Fitting an antibody to a DUF4176 protein

How can one binder suit a surface that mixes oily side chains with exposed charges? Covering nonpolar groups releases water, but covering a charge is costly unless it finds a partner. That is the problem posed by this site on a DUF4176 domain-containing protein from Limosilactobacillus.

The target sequence: MTKVNLLPMGSLVYLKGGDMKLMIIARGPVFEDDHGETVYADYLGVPHPGGFQPDEGAFFNQDAVDRLIFRGYEDEEEERYQEIYAEWEADLDIKKAKTPE

The starting antibody Fv: VH: EVQLVESGGGLVQPGKSLKLSCEASGFILIIYEMHWVRQAPGRGLESVAYILLMSKKTKYADAVKGRFTVSRDNAKNLLFLQMNILKSEDTAMYYCARLDFTLMYWGQGTMVTVSS VL: DIQMTQSPSSLPASLGDRVTINCQASQDIKKALNWYQQKPGKAPKLLIYYARYLQDGVPSRFSGSGSGRDSSFTISSLESEDIGSYYCQQNYKLPLTFGPGTKLEIK

Here is the predicted structure of the unmutated complex.
């Protein structure tokens, strides 16, 4: 089983092909894609510094991250979260959303 | 400090309507998967409806489909359950709940009694 | 929908006993199973999530195990405050579904 080292909550990134800073505010979000199918992604991000506004969030995966600007807060709870997340992701039977290009 | 507070329960006659509210605090409601779950007196727990994060579509249990509607007020961080054409079998404690991938956070519930 | 069953439905036990409650799913749910304690008139309290992880603030005498269709919940040494109803719940597929409950009583 491959452990996935998700970026911590509150991390700031740039995506490939984009110039907007995104703050990670959810990890492993389960949502409906444009075809009505239930999928998941690694992250939900919102623009920095403005934060969440309706219709401004972006779902994206680790492979879409171009650069880590700021690594979010981590403590012992993060280690436990990462372990459980890895088990949860390995057990899923829903498709991972593809990162838009 | 995640809190969910349901309100709007009460005694209603069969065929009437009632609107429940769930006030979320400590988090932004629209970015979480939200559930309505009910428990009839002396009975087990039953899913009523759910809505995925950022979604405009709600899924409903067969027993309530066509009669119940979920809506949100994002500015006020409120989730609603509009219950129409109430039946005696809808009598239950109604809980609002948030699912964080494996963790469930529950409100304290609001009691709905449907009786003549 | 995934159907959940529990056994036993009622469980009389003495203080200090080791208590085990079983939960079965109608299909493979992997480890996506929670256990709740419910006191009369109160909301369910999460004890165990993802089959085996203990929720913060829950005493270590509570534990869970299982994968696939079969899961179990154990209290290693029953205390008087443990009296109540216990529910399993799968969160592998929506809609979420619950076991019918086990009423734990002091005999």
């Amino acid at each position: 089983m491959t452990k996935v080292n998700l970026l911590p909550m509150g991390s700031l990134v740039y995506l490939k092909g984009g110039d907007m800073k995104l703050m990670i505010i959810a990890r492993g979000p389960v949502f409906e894609d444009d075809h009505g199918e239930t999928v998941y992604a690694d992250y939900l991000g919102v623009p920095h510094p403005g934060g969440f506004q309706p219709d401004e969030g972006a779902f994206f995966n680790q492979d879409a991250v171009d650069r880590l600007i700021f690594r979010g807060y981590e403590d012992e709870e993060e280690e436990r979260y990462q372990e459980i997340y890895a088990e949860w992701e390995a057990d899923l039977d829903i498709k991972k959303a593809k990162t838009p290009e | 400090e995640v809190q969910l507070v349901e309100s709007g329960g009460g005694l209603v006659q069969p065929g009437k309507s009632l609107k429940l509210s769930c006030e979320a605090s400590g988090f932004i409601l629209i970015i979480y998967e939200m559930h309505w779950v009910r428990q009839a007196p002396g009975r087990g727990l039953e899913s009523v409806a759910y809505i995925l994060l950022m979604s405009k579509k709600t899924k409903y249990a067969d027993a309530v489909k066509g009669r119940f509607t979920v809506s949100r007020d994002n500015a006020k961080n409120l989730l609603f359950l509009q219950m129409n054409i109430l039946k005696s079998e809808d009598t239950a404690m109604y809980y609002c709940a948030r699912l964080d991938f494996t963790l469930m956070y529950w409100g304290q519930g609001t009691m709905v009694t449907v009786s003549s | 929908d995934i159907q959940m069953t529990q056994s036993p439905s009622s469980l009389p036990a003495s203080l200090g006993d080791r208590v085990t409650i079983n939960c079965q799913a109608s299909q493979d749910i992997k480890k996506a199973l929670n256990w709740y304690q419910q006191k009369p008139g109160k909301a369910p309290k999460l004890l165990i999530y993802y089959a085996r992880y203990l929720q913060d603030g829950v005493p270590s005498r509570f534990s869970g195990s299982g994968s696939g269709r079969d899961s179990s919940f154990t209290i290693s040494s029953l205390e008087s405050e443990d009296i109540g109803s216990y529910y399993c719940q799968q969160n592998y597929k929506l809609p979420l579904t619950f076991g019918p409950g086990t009423k734990l009583e002091i005999k």

All structures and binding effects here are computed, and none is measured. Numbering runs sequentially along each chain, with binder residues marked heavy or light. Each mutant is built on the best design so far and compared with it.

1. Heavy F101, in CDR-H3, rests against the target's helical residues Y81, I84, Y85 and W88. Would you expect F101D to improve, impair or maintain binding? Prediction: it likely impairs it severely. No reliable pose emerges, perhaps because a carboxylate is costly to bury among these nonpolar groups.

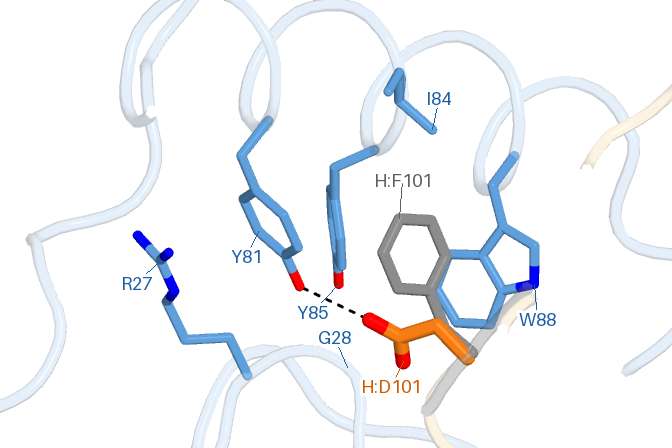
Heavy F101D by target Y81, I84, Y85 and W88, with the old side chain gray, the new one orange and target residues blue. Each close-up shows one of several predicted models, with close polar atoms joined by dashes; the description keeps to bonds found in a majority of the models.

2. Light Y49, in the framework, touches target I84, while light Y92, in CDR-L3, meets target D93 and hydrogen-bonds to the D91 backbone. Does Y49D/Y92V strengthen or weaken the complex? Prediction: it weakens it. The aspartate pairs with target R80, but the valine only grazes D93, and light K31 loses target E87 and D91. One new salt bridge apparently cannot repay those losses.

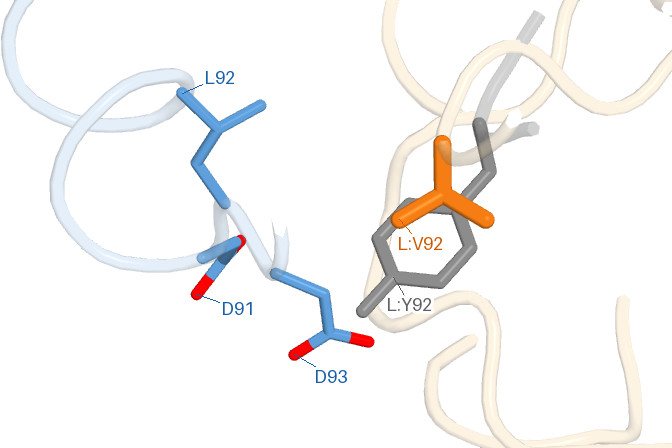
Light Y92V beside target D91, L92 and D93.

3. Light L54, in CDR-L2, brushes target R80. Can you tell whether L54P affects binding? Prediction: it doesn't appear to. A backbone hydrogen bond to R80 forms, possibly too exposed to add much, and leucine stays.

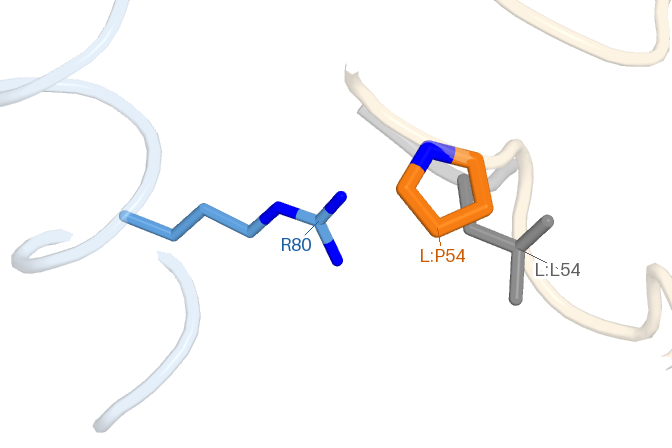
Light L54P beside target R80.

4. Heavy S55, in CDR-H2, grazes target E32, and light D56 pairs with target R80 near the like-charged E77. Will heavy S55R/light D56N improve, impair or maintain binding? Prediction: it likely impairs it. The arginine finds no lasting partner, and the asparagine hardly reaches R80. Losing the salt bridge may outweigh relieving the repulsion.

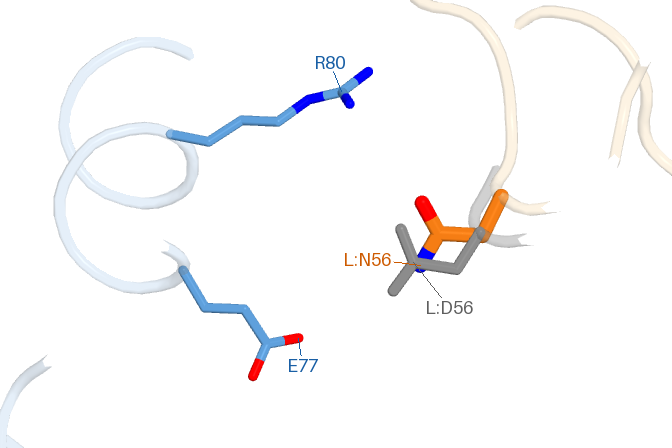
Light D56N with target E77 and R80.

5. Light K30, in CDR-L1, lies against target D91, whose backbone bonds to light Y92, itself resting on target D93. Does K30R/Y92M strengthen or weaken the complex? Prediction: it weakens it. Arginine adds a hydrogen bond to the target A90 backbone, and light K31 switches its salt bridge from target D91 to E87. Methionine still touches D93 but may fit less well than tyrosine, though either edit could be responsible.

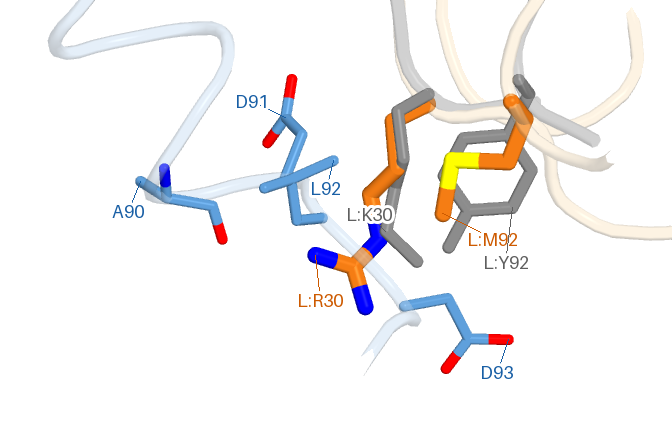
Light K30R/Y92M along target A90, D91, L92 and D93.

6. Heavy I31, in CDR-H1, nestles among target I25, L44 and F52. Does I31F affect binding? Prediction: it seems to, and binding weakens. The ring keeps I25 and F52 but loses L44, suggesting that shape matters here as well as hydrophobicity.

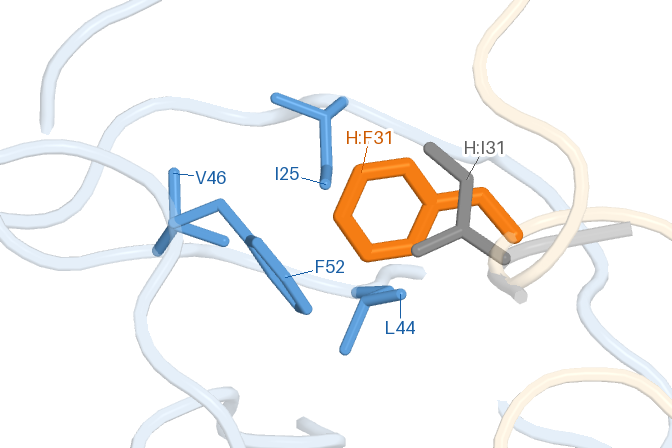
Heavy I31F among target I25, L44 and F52.

7. Heavy F101 contacts target Y81, I84, Y85 and W88, and heavy T102 also leans on W88. Should F101W/T102D improve, impair or maintain binding? Prediction: it likely impairs it greatly. The model finds no dependable pose. An oversized ring, a charge against W88, or both may be the cause.

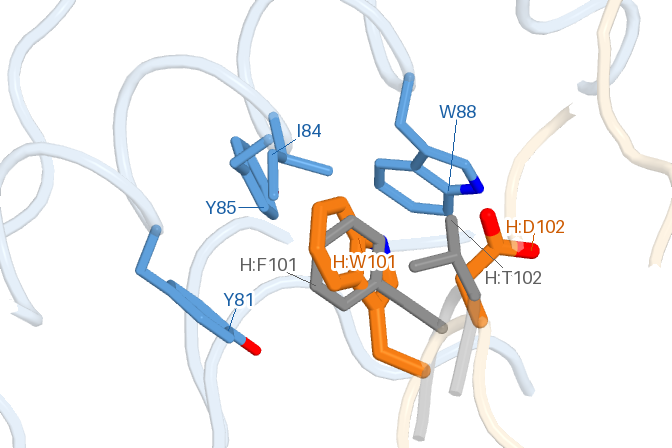
Heavy F101W/T102D by target Y81, I84, Y85 and W88.

8. Heavy F101 still sits among those four helical residues, and light Y49 on target I84. Does heavy F101Q/light Y49F strengthen or weaken the complex? Prediction: it strengthens it, and both edits carry forward. Glutamine keeps W88 and hydrogen-bonds to the backbone of target R27 and G28. Phenylalanine keeps I84, while light Y50 loses a bond to the target E87 backbone. A neutral amide may satisfy the strand as aspartate and the rings cannot, although its contribution is not isolated.

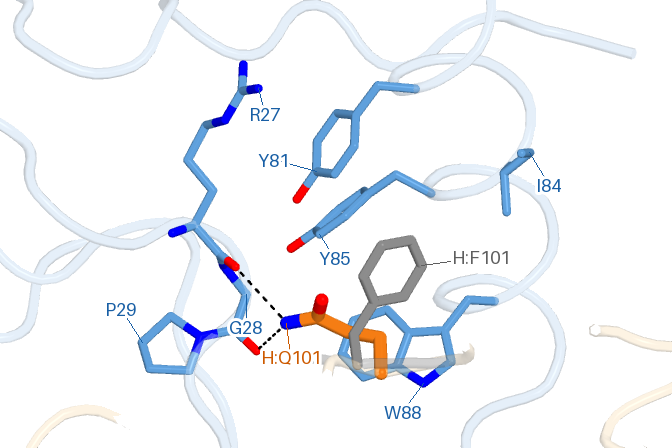
Heavy F101Q with target R27, G28, Y81 and W88.

9. Neither heavy T58, in CDR-H2, nor heavy L103, in CDR-H3, makes lasting contact with the target. Will T58P/L103R affect binding? Prediction: it seems to, binding improves, and both edits are kept. Proline touches nothing on the target, arginine lies near the like-charged target R80, and heavy M54 shifts from target F52 to L44. These contacts do not explain the gain.

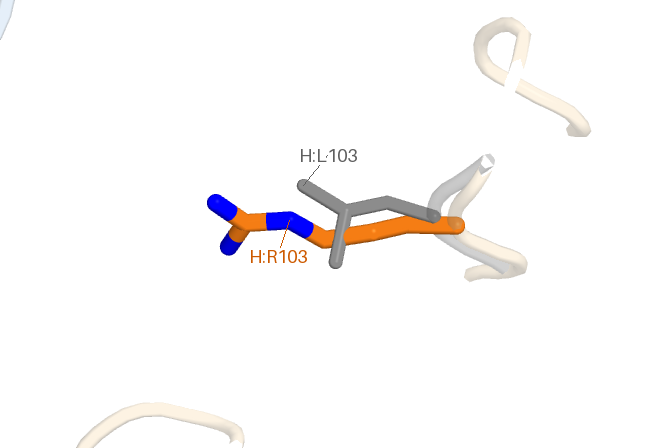
Heavy L103R, with no target residue near enough to draw.

10. In CDR-H2, heavy L52 touches target F31, and heavy L53 covers target P29, V30, F31 and F59. Do you expect L52I/L53F to improve, impair or maintain binding? Prediction: it likely impairs it sharply. Isoleucine adds target E32, and phenylalanine trades V30 for target L44, which heavy I31 and M54 both lose. The ring may be crowding out its neighbours.

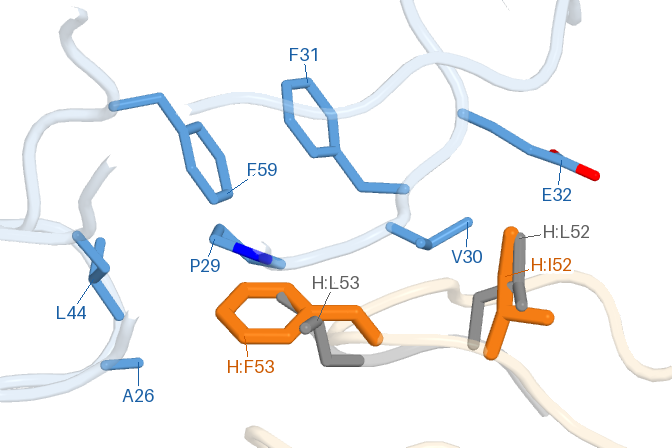
Heavy L52I/L53F against target P29, F31, E32, L44 and F59.

11. Heavy L53 covers that same strand patch, and heavy T102 leans on target W88. Does L53K/T102L strengthen or weaken the complex? Prediction: it weakens it. Leucine keeps W88, but lysine retains only target P29. Although heavy M54 regains target F52 and heavy Q101 bonds to target Y81, an unpaired charge on a nonpolar patch may cost more.

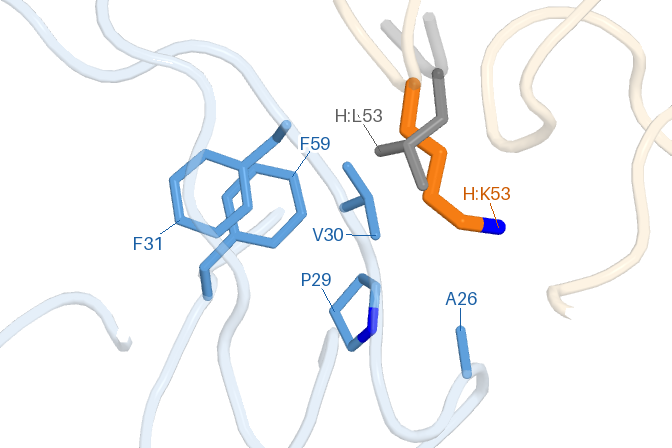
Heavy L53K by target P29, V30, F31 and F59.

12. Heavy L52 rests on target F31, and light L54 skims target R80. Does heavy L52F/light L54D affect binding? Prediction: it doesn't appear to, so neither edit is kept. The ring spreads onto target V30 and E32, and the aspartate makes a backbone hydrogen bond to R80. Heavy L53 loses target F59 and light Y92 its bond to target D91, so gains and losses may cancel.

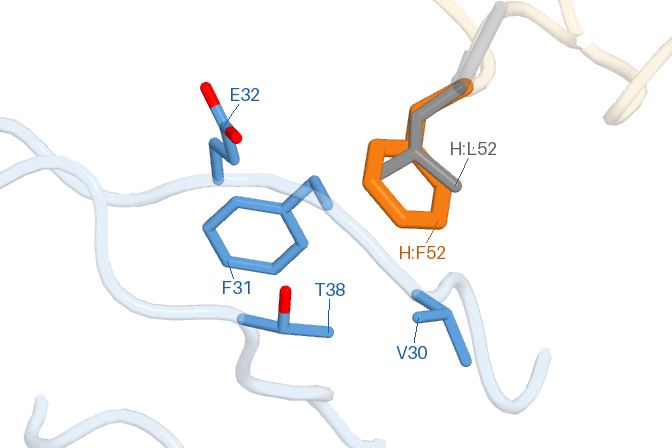
Heavy L52F against target V30, F31 and E32.

13. Heavy L53 spans target P29, V30, F31 and F59. Will its isomer, in L53I, improve, impair or maintain binding? Prediction: it likely maintains it, and leucine stays. Isoleucine holds only P29, while heavy M54 regains target F52. Lysine shed the same contacts, so that mutant's decline more plausibly reflects its charge or the accompanying T102L.

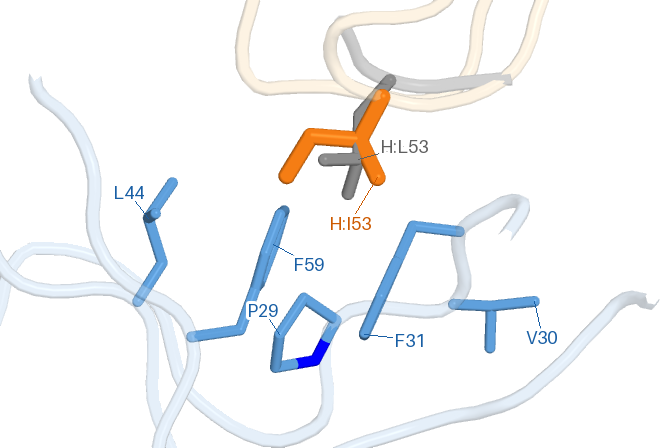
Heavy L53I by target P29, V30, F31 and F59.

14. Light L94, in CDR-L3, has no persistent target contact. Does L94R strengthen or weaken the complex? Prediction: it strengthens it, and the edit carries forward. Arginine only brushes target V30, but heavy L52 gains target E32 and light Y50 packs against target D91, even as light Y92 loses its bond there. Positive charge may suit this acidic target, though no direct salt bridge accounts for the gain.

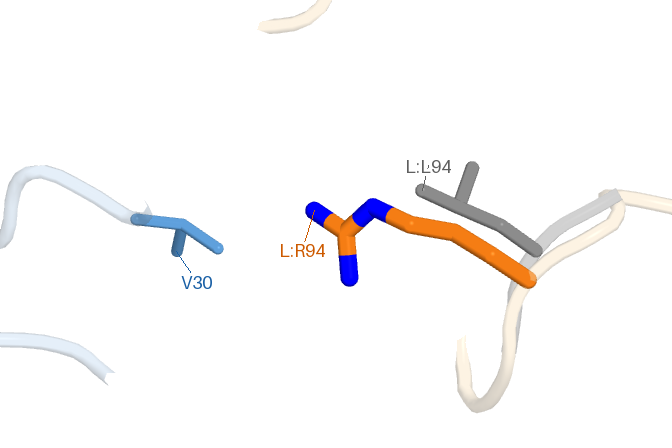
Light L94R near target V30.

15. Heavy L52 now touches target F31 and E32, and light Y92 rests on target D93. Can you say whether heavy L52N/light Y92H affects binding? Prediction: it seems to, and binding weakens greatly. Histidine hydrogen-bonds to D93, but asparagine leaves F31 and barely reaches target V30 and E32. Uncovering F31 is a plausible cause, though losing the tyrosine may contribute.

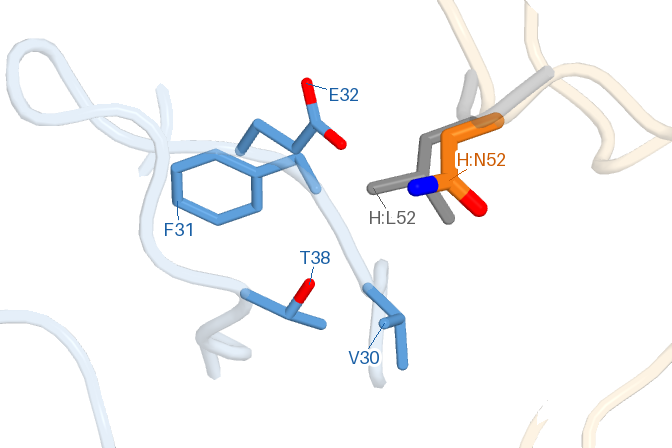
Heavy L52N by target V30, F31 and E32.

16. Heavy L53 contacts target P29 and F59, and heavy M54 contacts target L44 and F52. Would L53H/M54Y improve, impair or maintain binding? Prediction: it likely impairs it. Histidine leaves F59 and hydrogen-bonds to the target V30 backbone, while tyrosine adds target G57 and F59. The richer contacts do not explain the decline, but burying polar rings may carry a cost.

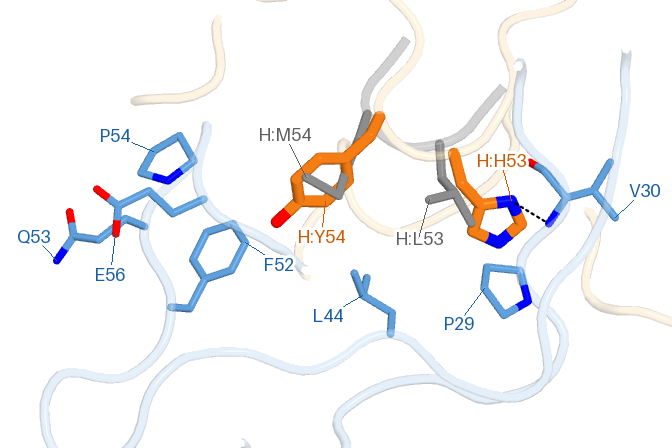
Heavy L53H/M54Y with target P29, V30, L44 and F52.

17. Heavy I30, in CDR-H1, sits on target F52. Does I30Y strengthen or weaken the complex? Prediction: it does neither, and isoleucine stays. Tyrosine keeps F52 and adds a hydrogen bond to target D55, which may merely replace one to water.

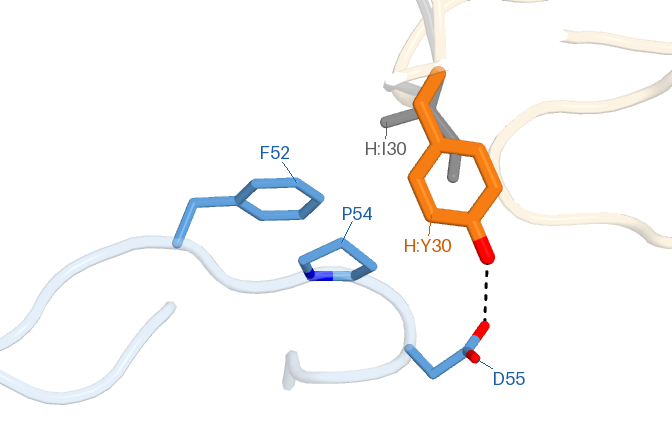
Heavy I30Y with target F52, P54 and D55.

The best design is mutant 14, which carries heavy T58P/F101Q/L103R and light Y49F/L94R and is predicted to bind far better than the start.

Its sequence: VH: EVQLVESGGGLVQPGKSLKLSCEASGFILIIYEMHWVRQAPGRGLESVAYILLMSKKPKYADAVKGRFTVSRDNAKNLLFLQMNILKSEDTAMYYCARLDQTRMYWGQGTMVTVSS VL: DIQMTQSPSSLPASLGDRVTINCQASQDIKKALNWYQQKPGKAPKLLIFYARYLQDGVPSRFSGSGSGRDSSFTISSLESEDIGSYYCQQNYKRPLTFGPGTKLEIK

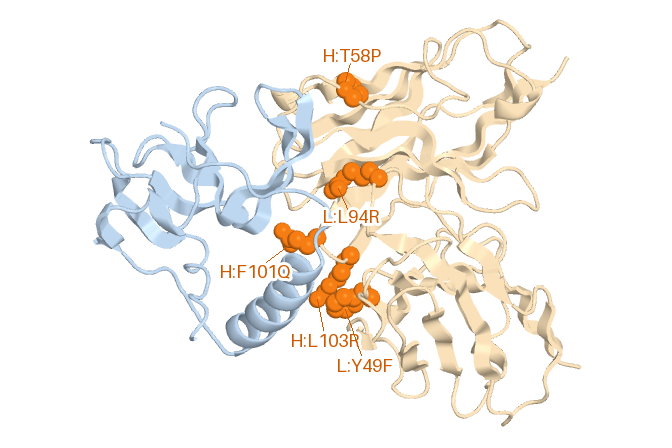
The final complex, with the target pale blue, the binder pale orange and side chains that differ from the start as orange spheres.

So what does this target want? On its patch of P29, F31, L44, F52 and F59, the predictions favor nonpolar side chains: isoleucine at heavy 31, leucine or perhaps phenylalanine at heavy 52, leucine or isoleucine at heavy 53, and methionine at heavy 54. Beside target W88, they favor glutamine at heavy 101, reaching the strand backbone, with threonine at heavy 102.

Along the target helix, the favored design lays light F49, Y50 and Y53 against I84, E87 and W88, and keeps light Y92 on target D93. Positive partners meet the acids: heavy K57 and K59 for target E32, light K31 and R52 for target E87, and light K93 for target D93. Heavy P58/R103 and light R94 are also favored, for less clear reasons.

The predictions argue against aspartate at heavy 101 and phenylalanine at heavy 31. Less certainly, since these edits came in pairs, they discourage rings or charge at heavy 53, asparagine at heavy 52, tryptophan at heavy 101 with aspartate beside it, and replacing light D56 or Y92. An extra hydrogen bond or salt bridge is not, by itself, grounds to expect tighter binding.